# Minibinder variants against a Bacillota DUF4313 domain-containing protein

The starting design was a helical minibinder of 83 residues that laid its second and third helices against a DUF4313 domain-containing protein from Bacillota. All structures and effects on binding described here were computed, not measured in a laboratory.

Target sequence: MTFEIKDYFETPIILEPRVELYTVYDFMGKELPGLAIVLDMPIQGADEKEQFAILTKSFGEFLGLKNSAYVDINNCPFAPQLLNRGFAKDTGLYKESGFCSYPLWTFDETVLKETGGEKYERYARAYDEYMEL

Starting binder sequence: NRAIAEGRAEFIRLVRERFAKYGISPRRTEAFAAHAEEITELRDALAAEILFLNVFGREVPEEFKREVEELFRSLKEVIAANS

Folding the sequences together gives this model.
């Protein structure tokens, strides 16, 4: 799945999301995978991709909301262009840290499965197992 | 289940009251309340409590955290009794 966004100069940029995993901890220090979203820019005519940005921000803490992560809107001012396109929805919740606010988004499970493969399955399994306890 | 729906509605009413008491904005309060409307079983309540602590927990007094955790405990009791 790819997305077209416009940069500061209205130039179209094609982005491809990639699932990565943070290491996060619950209140007892139990280690869990946290959801990370990196945005790559495909290189035309090649199998290579260039990392464009890291969309998400981790605070090292386990989230109580599946398929969700805080968004680093300060380093990704284009991020609002990704909302409500079958990729992500804004929860309306946010965390304040320093002088910045980080909105909490929920990402579409189908997209996460398609682009995340084994990494997403590890994340999802860990989340589901943790909530069964 | 009518008992769970009534317990959830009371939980949300009390959440709004406590969030206002401790200065949480109406916008953040309603966003959290919207997630709380989805609580139907114990794991939903557990997830919502973890979310509360993650989003708000470092910014608020321990008394606030204890009061909200008490509201979660009451909701969990209603759910457990009617599941």
């Amino acid at each position: 799945m790819t997305f077209e966004i416009k940069d500061y100069f209205e130039t179209p940029i094609i982005l491809e999301p990639r699932v990565e995993l943070y290491t996060v901890y619950d209140f007892m220090g139990k280690e869990l995978p946290g959801l990370a979203i990196v945005l790559d820019m495909p290189i035309q005519g090649a199998d290579e991709k260039e990392q464009f940005a890291i969309l998400t921000k981790s605070f090292g803490e386990f989230l109580g909301l599946k398929n969700s992560a805080y968004v680093d809107i300060n380093n990704c001012p284009f991020a609002p262009q990704l909302l409500n396109r079958g990729f992500a929805k804004d929860t309306g919740l946010y965390k304040e840290s320093g002088f910045c606010s980080y909105p909490l988004w929920t990402f579409d499970e189908t997209v996460l499965k398609e682009t995340g493969g084994e990494k997403y399955e590890r994340y999802a399994r860990a989340y589901d197992e943790y909530m069964e306890l | 289940n009518r008992a769970i729906a009534e317990g959830r509605a009371e939980f949300i009413r009390l959440v709004r009251e406590r969030f206002a008491k401790y200065g949480i904005s109406p916008r953040r309060t309603e966003a959290f309340a919207a997630h709380a409307e989805e609580i139907t079983e114990l794991r939903d309540a557990l997830a919502a409590e973890i979310l509360f602590l993650n989003v708000f927990g470092r910014e608020v007094p321990e008394e606030f955290k204890r009061e909200v955790e008490e509201l979660f405990r009451s909701l969990k009791e209603v759910i457990a009794a009617n599941s």

On binder helix 2, R28 packed against target Y94 and hydrogen-bonded to its backbone, A31 rested on target G92 and L93, and H35 met target L65. On helix 3, R43 formed a salt bridge with target E132, while A47, I50 and L51 together covered target F62, G64, L93 and M131. Binder N54 lay against target L63 and hydrogen-bonded to target F62, Y70 and K95. Beyond it, binder R58 paired with target E61, and binder E59 sat near the like charge of target E96.

Each step mutated the incumbent, meaning the best design so far, and was judged against it.

## The scaffold and the edges of the interface

Step 1 was A3→M. After this mutation, the binder was predicted to bind more tightly. Position 3 lay in helix 1, where neither alanine nor methionine kept a steady contact with the target, so the contacts did not explain the gain. M3 was carried forward.

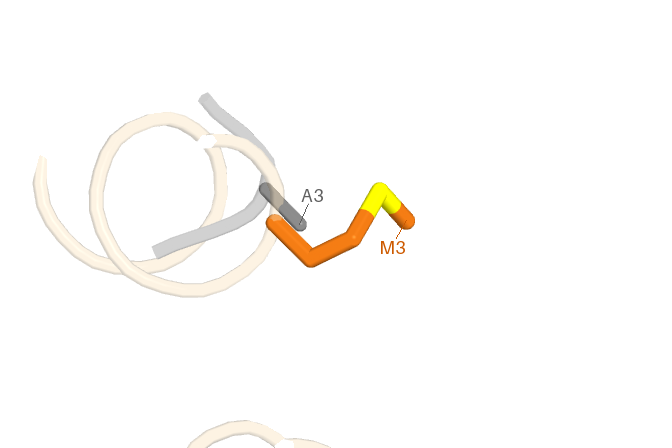
Close-up of A3→M, with the old side chain gray and the new one orange; target residues, blue in other close-ups, were too distant to draw. Dashes in these pictures mark polar contacts in a single prediction; the description keeps to bonds found in a majority of the models.

Step 2 was F32→I + L46→D. Relative to the incumbent, this variant was predicted to bind far worse. In helix 2, isoleucine grazed target L93 just as phenylalanine had. In helix 3, aspartate gave up leucine's light touch on target M131, and binder F56 also came away from target L93. A charge beside methionine or a smaller side chain at position 32 could have been responsible. Neither mutation was kept.

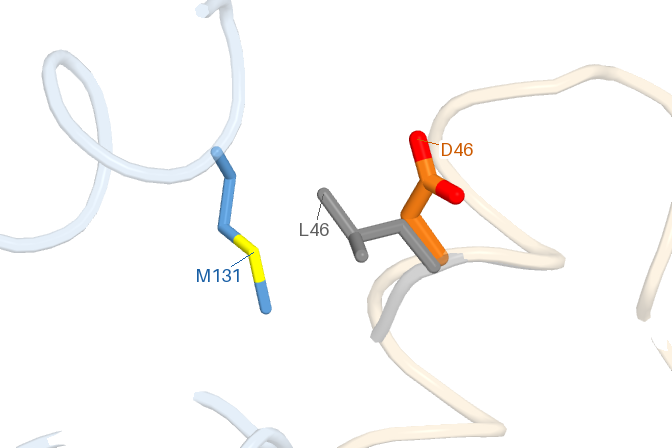
Close-up of L46→D with target M131.

## Helix 3 along target E61 to G64 and M131

In step 3, N54→R + E59→K was expected to weaken binding greatly. Binder N54 had hydrogen-bonded to the backbone of target F62 and to target Y70, and through its own backbone to target K95. Lysine at position 59 might in principle have relieved repulsion from target E96, but the variant could not be placed reliably on the target. Arginine was plausibly too long for the site of a small amide. The incumbent stayed.

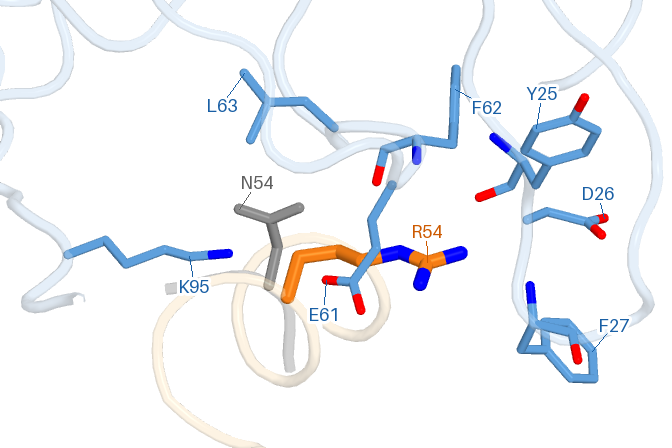
Close-up of N54→R, laid onto the earlier design's pose, with target residues including E61, F62, L63 and K95.

In step 4, N54→D severely impaired predicted binding. Aspartate kept the hydrogen bonds to target Y70 and K95 and even added a salt bridge to the latter. However, it lost the bond to the target F62 backbone and put a negative charge near target E61, while binder L51 lost contact with target G64. Asparagine and aspartate are nearly the same size, so this rejected mutation suggested that the site needed a neutral side chain able to donate a hydrogen bond.

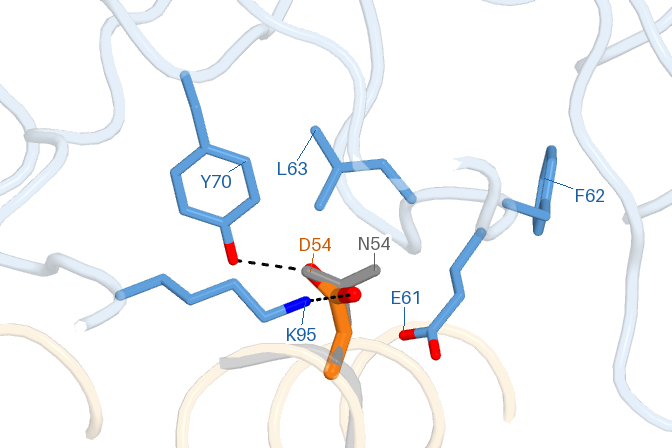
Close-up of N54→D with target E61, F62, L63, Y70 and K95.

Step 5 was R27→E + L46→Y, and there was reason to expect that it made binding neither stronger nor weaker. Binder position 27, in helix 2, had no lasting target contact with either charge. Tyrosine at position 46 lost the faint contact with target M131, and binder R43 stopped packing there too. Those contacts therefore seemed dispensable in this design, and the loss of the L46 contact was unlikely to explain step 2 alone. The pair was not adopted.

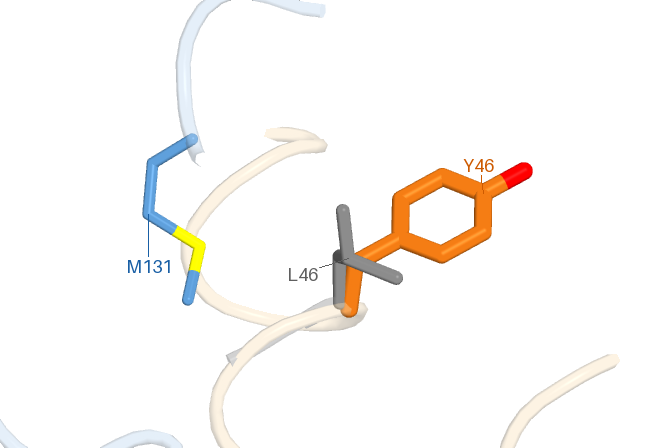
Close-up of L46→Y with target M131.

In step 6, with the binder carrying N54→W + E59→N, the complex was predicted to be far less stable. The mutations replaced the hydrogen-bonding amide at position 54 with a bulky ring and removed the charge near target E96. No trustworthy binding arrangement emerged, so new contacts could not be read. Losing N54 was the likelier cause given step 4, although position 59 had changed as well. Both mutations were dropped.

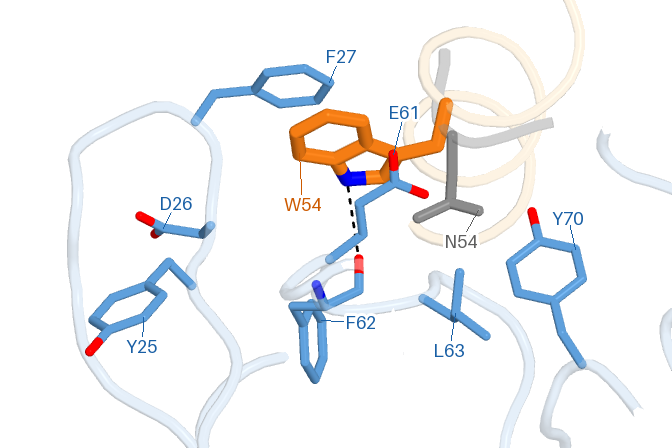
Close-up of N54→W with target residues including E61, F62, L63 and Y70.

## Around target L93

Step 7 was V55→S, after which the binder was expected to bind much more loosely. Valine in helix 3 had rested against target L93, whereas the serine variant found no dependable position on the target. Serine is smaller and polar, so the result suggested that this leucine needed a hydrophobic partner. V55 was retained.

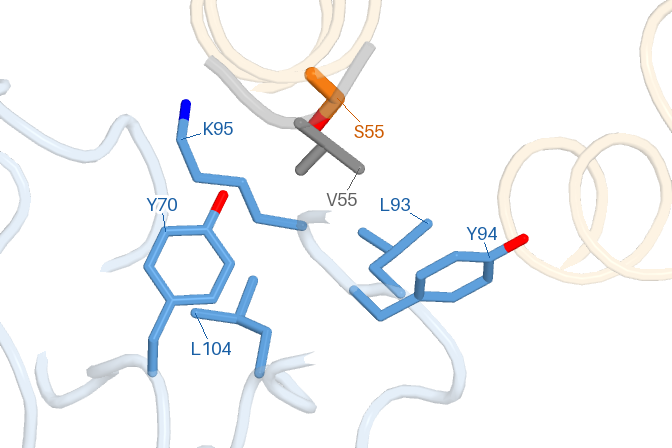
Close-up of V55→S with target Y70, L93, Y94, K95 and L104.

Step 8 was F32→M. Compared with the incumbent, the variant was predicted to bind far worse. Phenylalanine had only brushed target L93, yet with methionine the complex could not be modelled with confidence. So slight a contact did not explain so large a loss. The ring may instead have supported the binder's own helix packing, which would also fit step 2. F32 stayed.

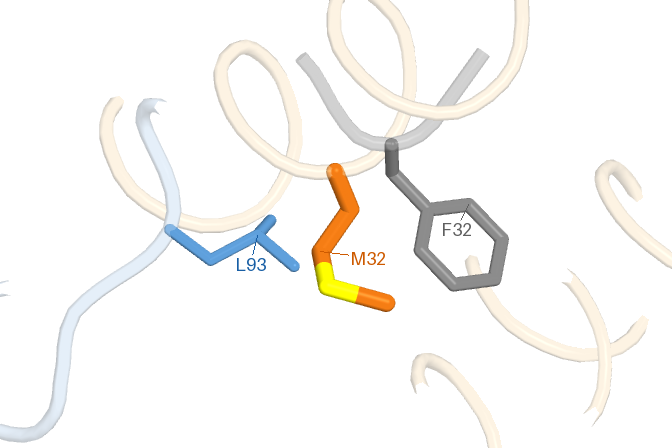
Close-up of F32→M with target L93.

## The charged rims at target K95 and E132

In step 9, R58→D + V68→M was expected to improve binding. Binder R58, in helix 3, had paired with target E61 in the starting design, but in the incumbent it sat near the like charge of target K95. Aspartate formed a salt bridge with that lysine, at the price of lying near target E61. Position 68, in helix 4, held no steady target contact before or after. The charge reversal offered a plausible explanation, but it was not tested alone. Both mutations entered the incumbent.

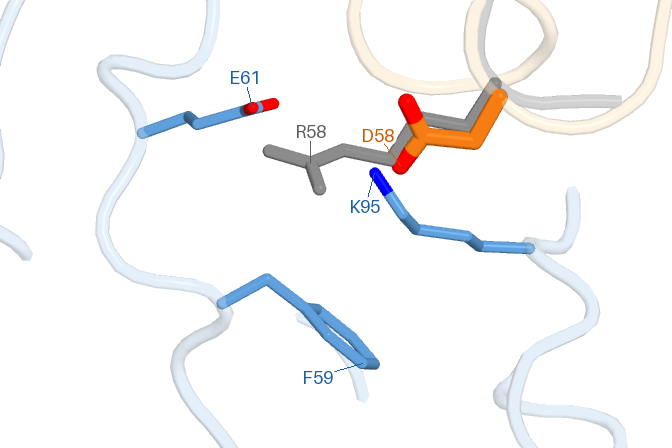
Close-up of R58→D with target F59, E61 and K95.

In step 10, R43→K + D58→S made no real difference to predicted binding. Lysine only skimmed target M131, where arginine had packed, and serine lost both the salt bridge to target K95 and the repulsion from target E61. Unless the two mutations offset each other, the salt bridge was not essential, and a short side chain at position 58 may have been enough. The incumbent kept R43 and D58.

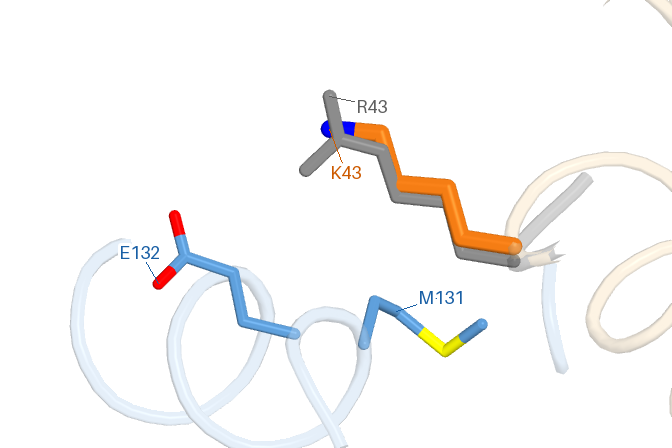
Close-up of R43→K with target M131 and E132.

## Helix 2 against target Y94 and L65

Step 11 was R28→W + R43→K, and there was reason to expect much weaker binding. Tryptophan kept the hydrogen bond to the target Y94 backbone and lay on target L93 and Y94, while lysine paired with target E132. Binder S25 gained a hydrogen bond to target Y94, and binder I50 reached target M131. However, binder A47 lost its packing on that methionine, and binder V55 and F56 both left target L93. Since K43 had been tolerated in step 10, the bulky ring was the likelier cause, perhaps by displacing helix 3. The pair was discarded.

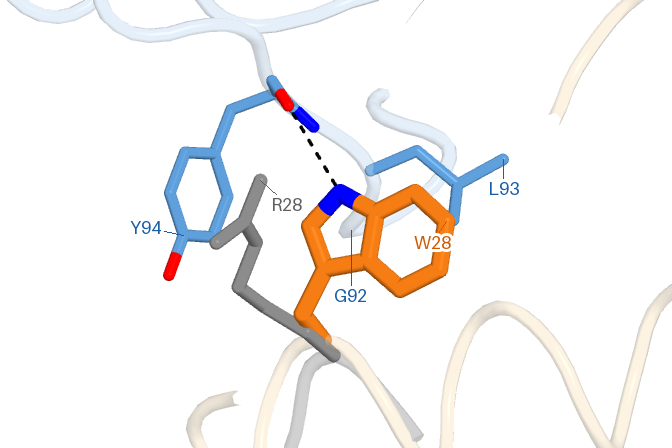
Close-up of R28→W with target G92, L93 and Y94.

In step 12, once the binder acquired Y22→F + H35→Q, the complex was predicted to be more stable. Position 22, in helix 1, made no steady target contact in either form. Histidine 35 had only grazed target G64 and L65 in the incumbent, whereas glutamine settled against the leucine. Binder R28 gained a hydrogen bond to target Y94, and binder L46 packed against target M131. Binder N54 traded its bond to target Y70 for one to the target G64 backbone, and binder I50 left target F62. The flexible glutamine may have let the helices seat better, though F22 could also have contributed. Both were carried forward.

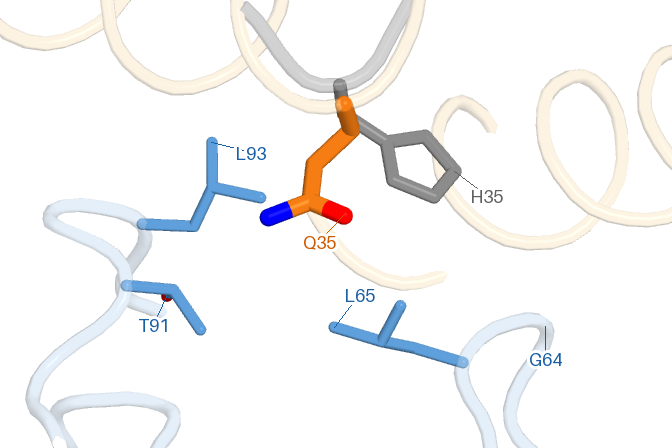
Close-up of H35→Q with target G64, L65, T91 and L93.

## The central loops and target M131

Step 13 was A31→T + N54→M. After these mutations, the binder was predicted to bind far more loosely. Binder A31 had fitted against target G92 and L93, and binder N54 had hydrogen-bonded to the backbone of target F62 and G64. The variant's placement was too uncertain to assign contacts. Methionine cannot donate such bonds, and branched threonine may have crowded the alanine's site, so either could have done harm. Neither was kept.

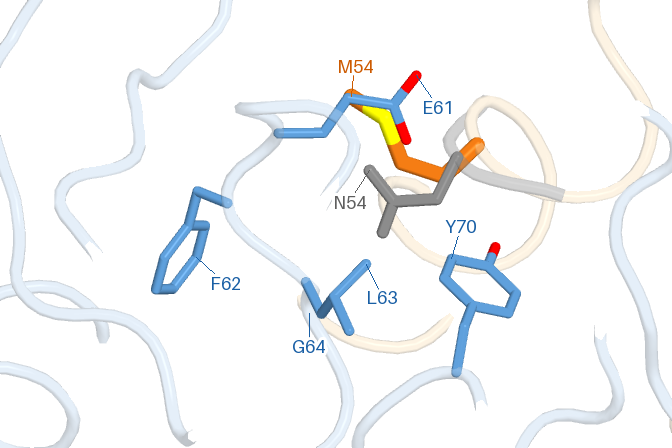
Close-up of N54→M with target E61, F62, L63, G64 and Y70.

Step 14 was A47→E + N54→S, a variant predicted to bind worse than the incumbent. Glutamate stayed on target M131 and added packing and a hydrogen bond with target Y127, while binder R43 paired with target D128. Serine 54 bonded to target Y70 and kept the backbone link to target K95, but lost the bonds to target F62 and G64. Binder V55 also slipped off target L93. The setback was milder than in other variants at position 54, perhaps because serine is small and neutral or because glutamate compensated. The incumbent was unchanged.

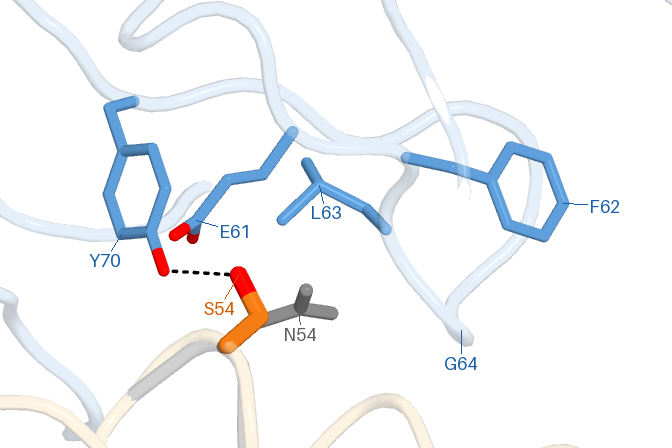
Close-up of N54→S with target E61, F62, L63, G64 and Y70.

In step 15, A47→K was expected to weaken binding sharply. Lysine still lay against target M131, but binder R43 and L46 both lost their packing there, and binder R28 lost a hydrogen bond to target Y94. Renewed contacts with target F62 and Y70 apparently did not make up for this. Alanine seemed to leave its neighbours room around the methionine that a long, charged side chain did not, and it was retained.

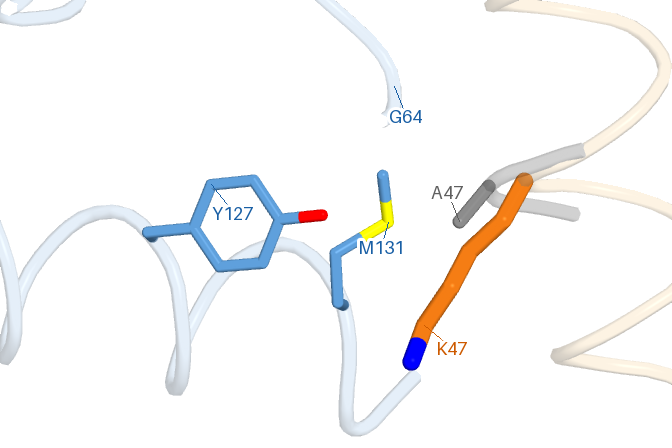
Close-up of A47→K with target G64, Y127 and M131.

## The target strand from Y94 to E96

In step 16, F32→W + E59→R heavily impaired computed binding. Locally, both mutations looked attractive: tryptophan packed more fully against target L93, and arginine formed a salt bridge with target E96, which glutamate had scarcely reached. Elsewhere, contacts with target F62 and Y70 returned, but binder L51 left target L93, and binder R28 and N54 lost hydrogen bonds to target Y94 and G64, respectively. The larger ring may have shifted the helices, although its effect was not isolated. The pair was set aside.

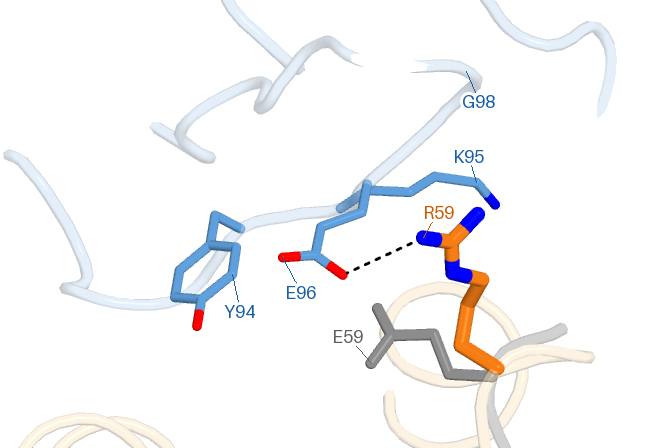
Close-up of E59→R with target Y94, K95, E96 and G98.

Step 17 was D58→Y, and there was reason to expect that it made binding much weaker. Tyrosine lay against target K95 in place of the salt bridge. Binder I50 regained target F62, while binder L51 lost target G64. Serine had also lacked the salt bridge in step 10 without evident cost, so bulk was the more consistent explanation. D58 remained.

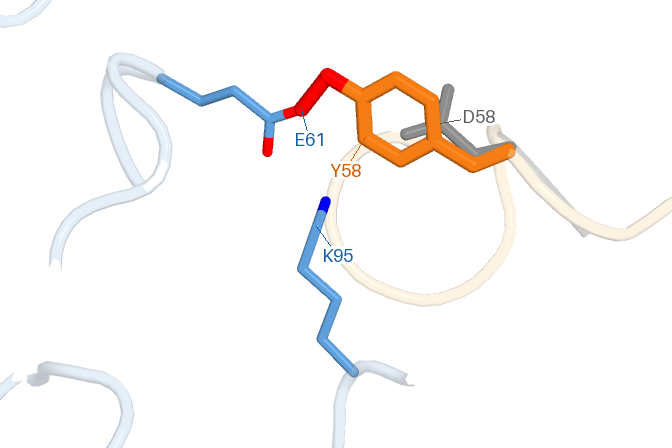
Close-up of D58→Y with target E61 and K95.

In step 18, with R28→F + I50→L in the binder, the complex was predicted to be much less stable. Phenylalanine covered target L93 and Y94 but made none of arginine's hydrogen bonds. Leucine kept isoleucine's contact with target G64 and added target F27 and M131. Meanwhile, binder L51 left target G64, and binder V55 and F56 left target L93. The resemblance to step 11 suggested that an aromatic residue at position 28 competed with helix 3 for that leucine, though L50 may have shared the blame. Neither was adopted.

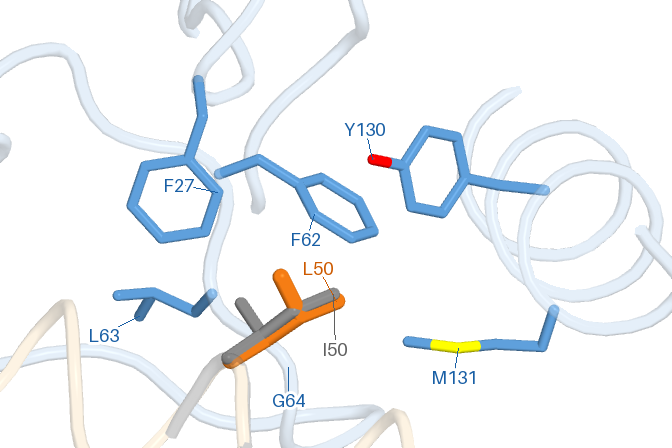
Close-up of I50→L with target residues including F27, G64 and M131.

## The interface as a whole

The best design was the incumbent from step 12, carrying A3→M + Y22→F + H35→Q + R58→D + V68→M. It was predicted to bind far better than the starting design, and its interface was modelled with confidence.

Final binder sequence: NRMIAEGRAEFIRLVRERFAKFGISPRRTEAFAAQAEEITELRDALAAEILFLNVFGDEVPEEFKREMEELFRSLKEVIAANS

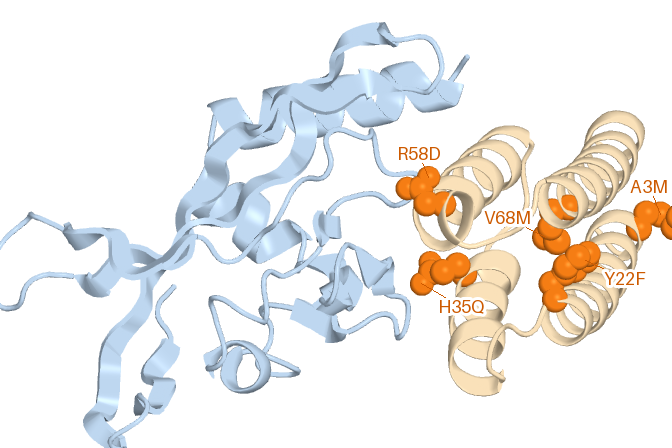
The final complex, with the target pale blue, the binder pale orange and the side chains that differed from the start as orange spheres.

The predictions favored a binder with asparagine at position 54, hydrogen-bonding to the backbone of target F62 and G64, and hydrophobic L51, V55 and F56 gathered around target L93. They also favored small alanines at binder positions 31 and 47, I50 against target G64, R28 bonded to target Y94, and phenylalanine at position 32 despite its slight contact. Glutamine at position 35 and a short aspartate or serine at position 58 appeared suitable, though each arrived alongside another mutation.

Single mutations argued against an acid at binder position 54, a small polar residue at 55, methionine at 32, lysine at 47 and a bulky ring at 58. Paired mutations also cast doubt on aromatic residues at position 28. Overall, the predictions favored preserving the backbone hydrogen bonds and the packing around target L93 over adding new contacts at their expense.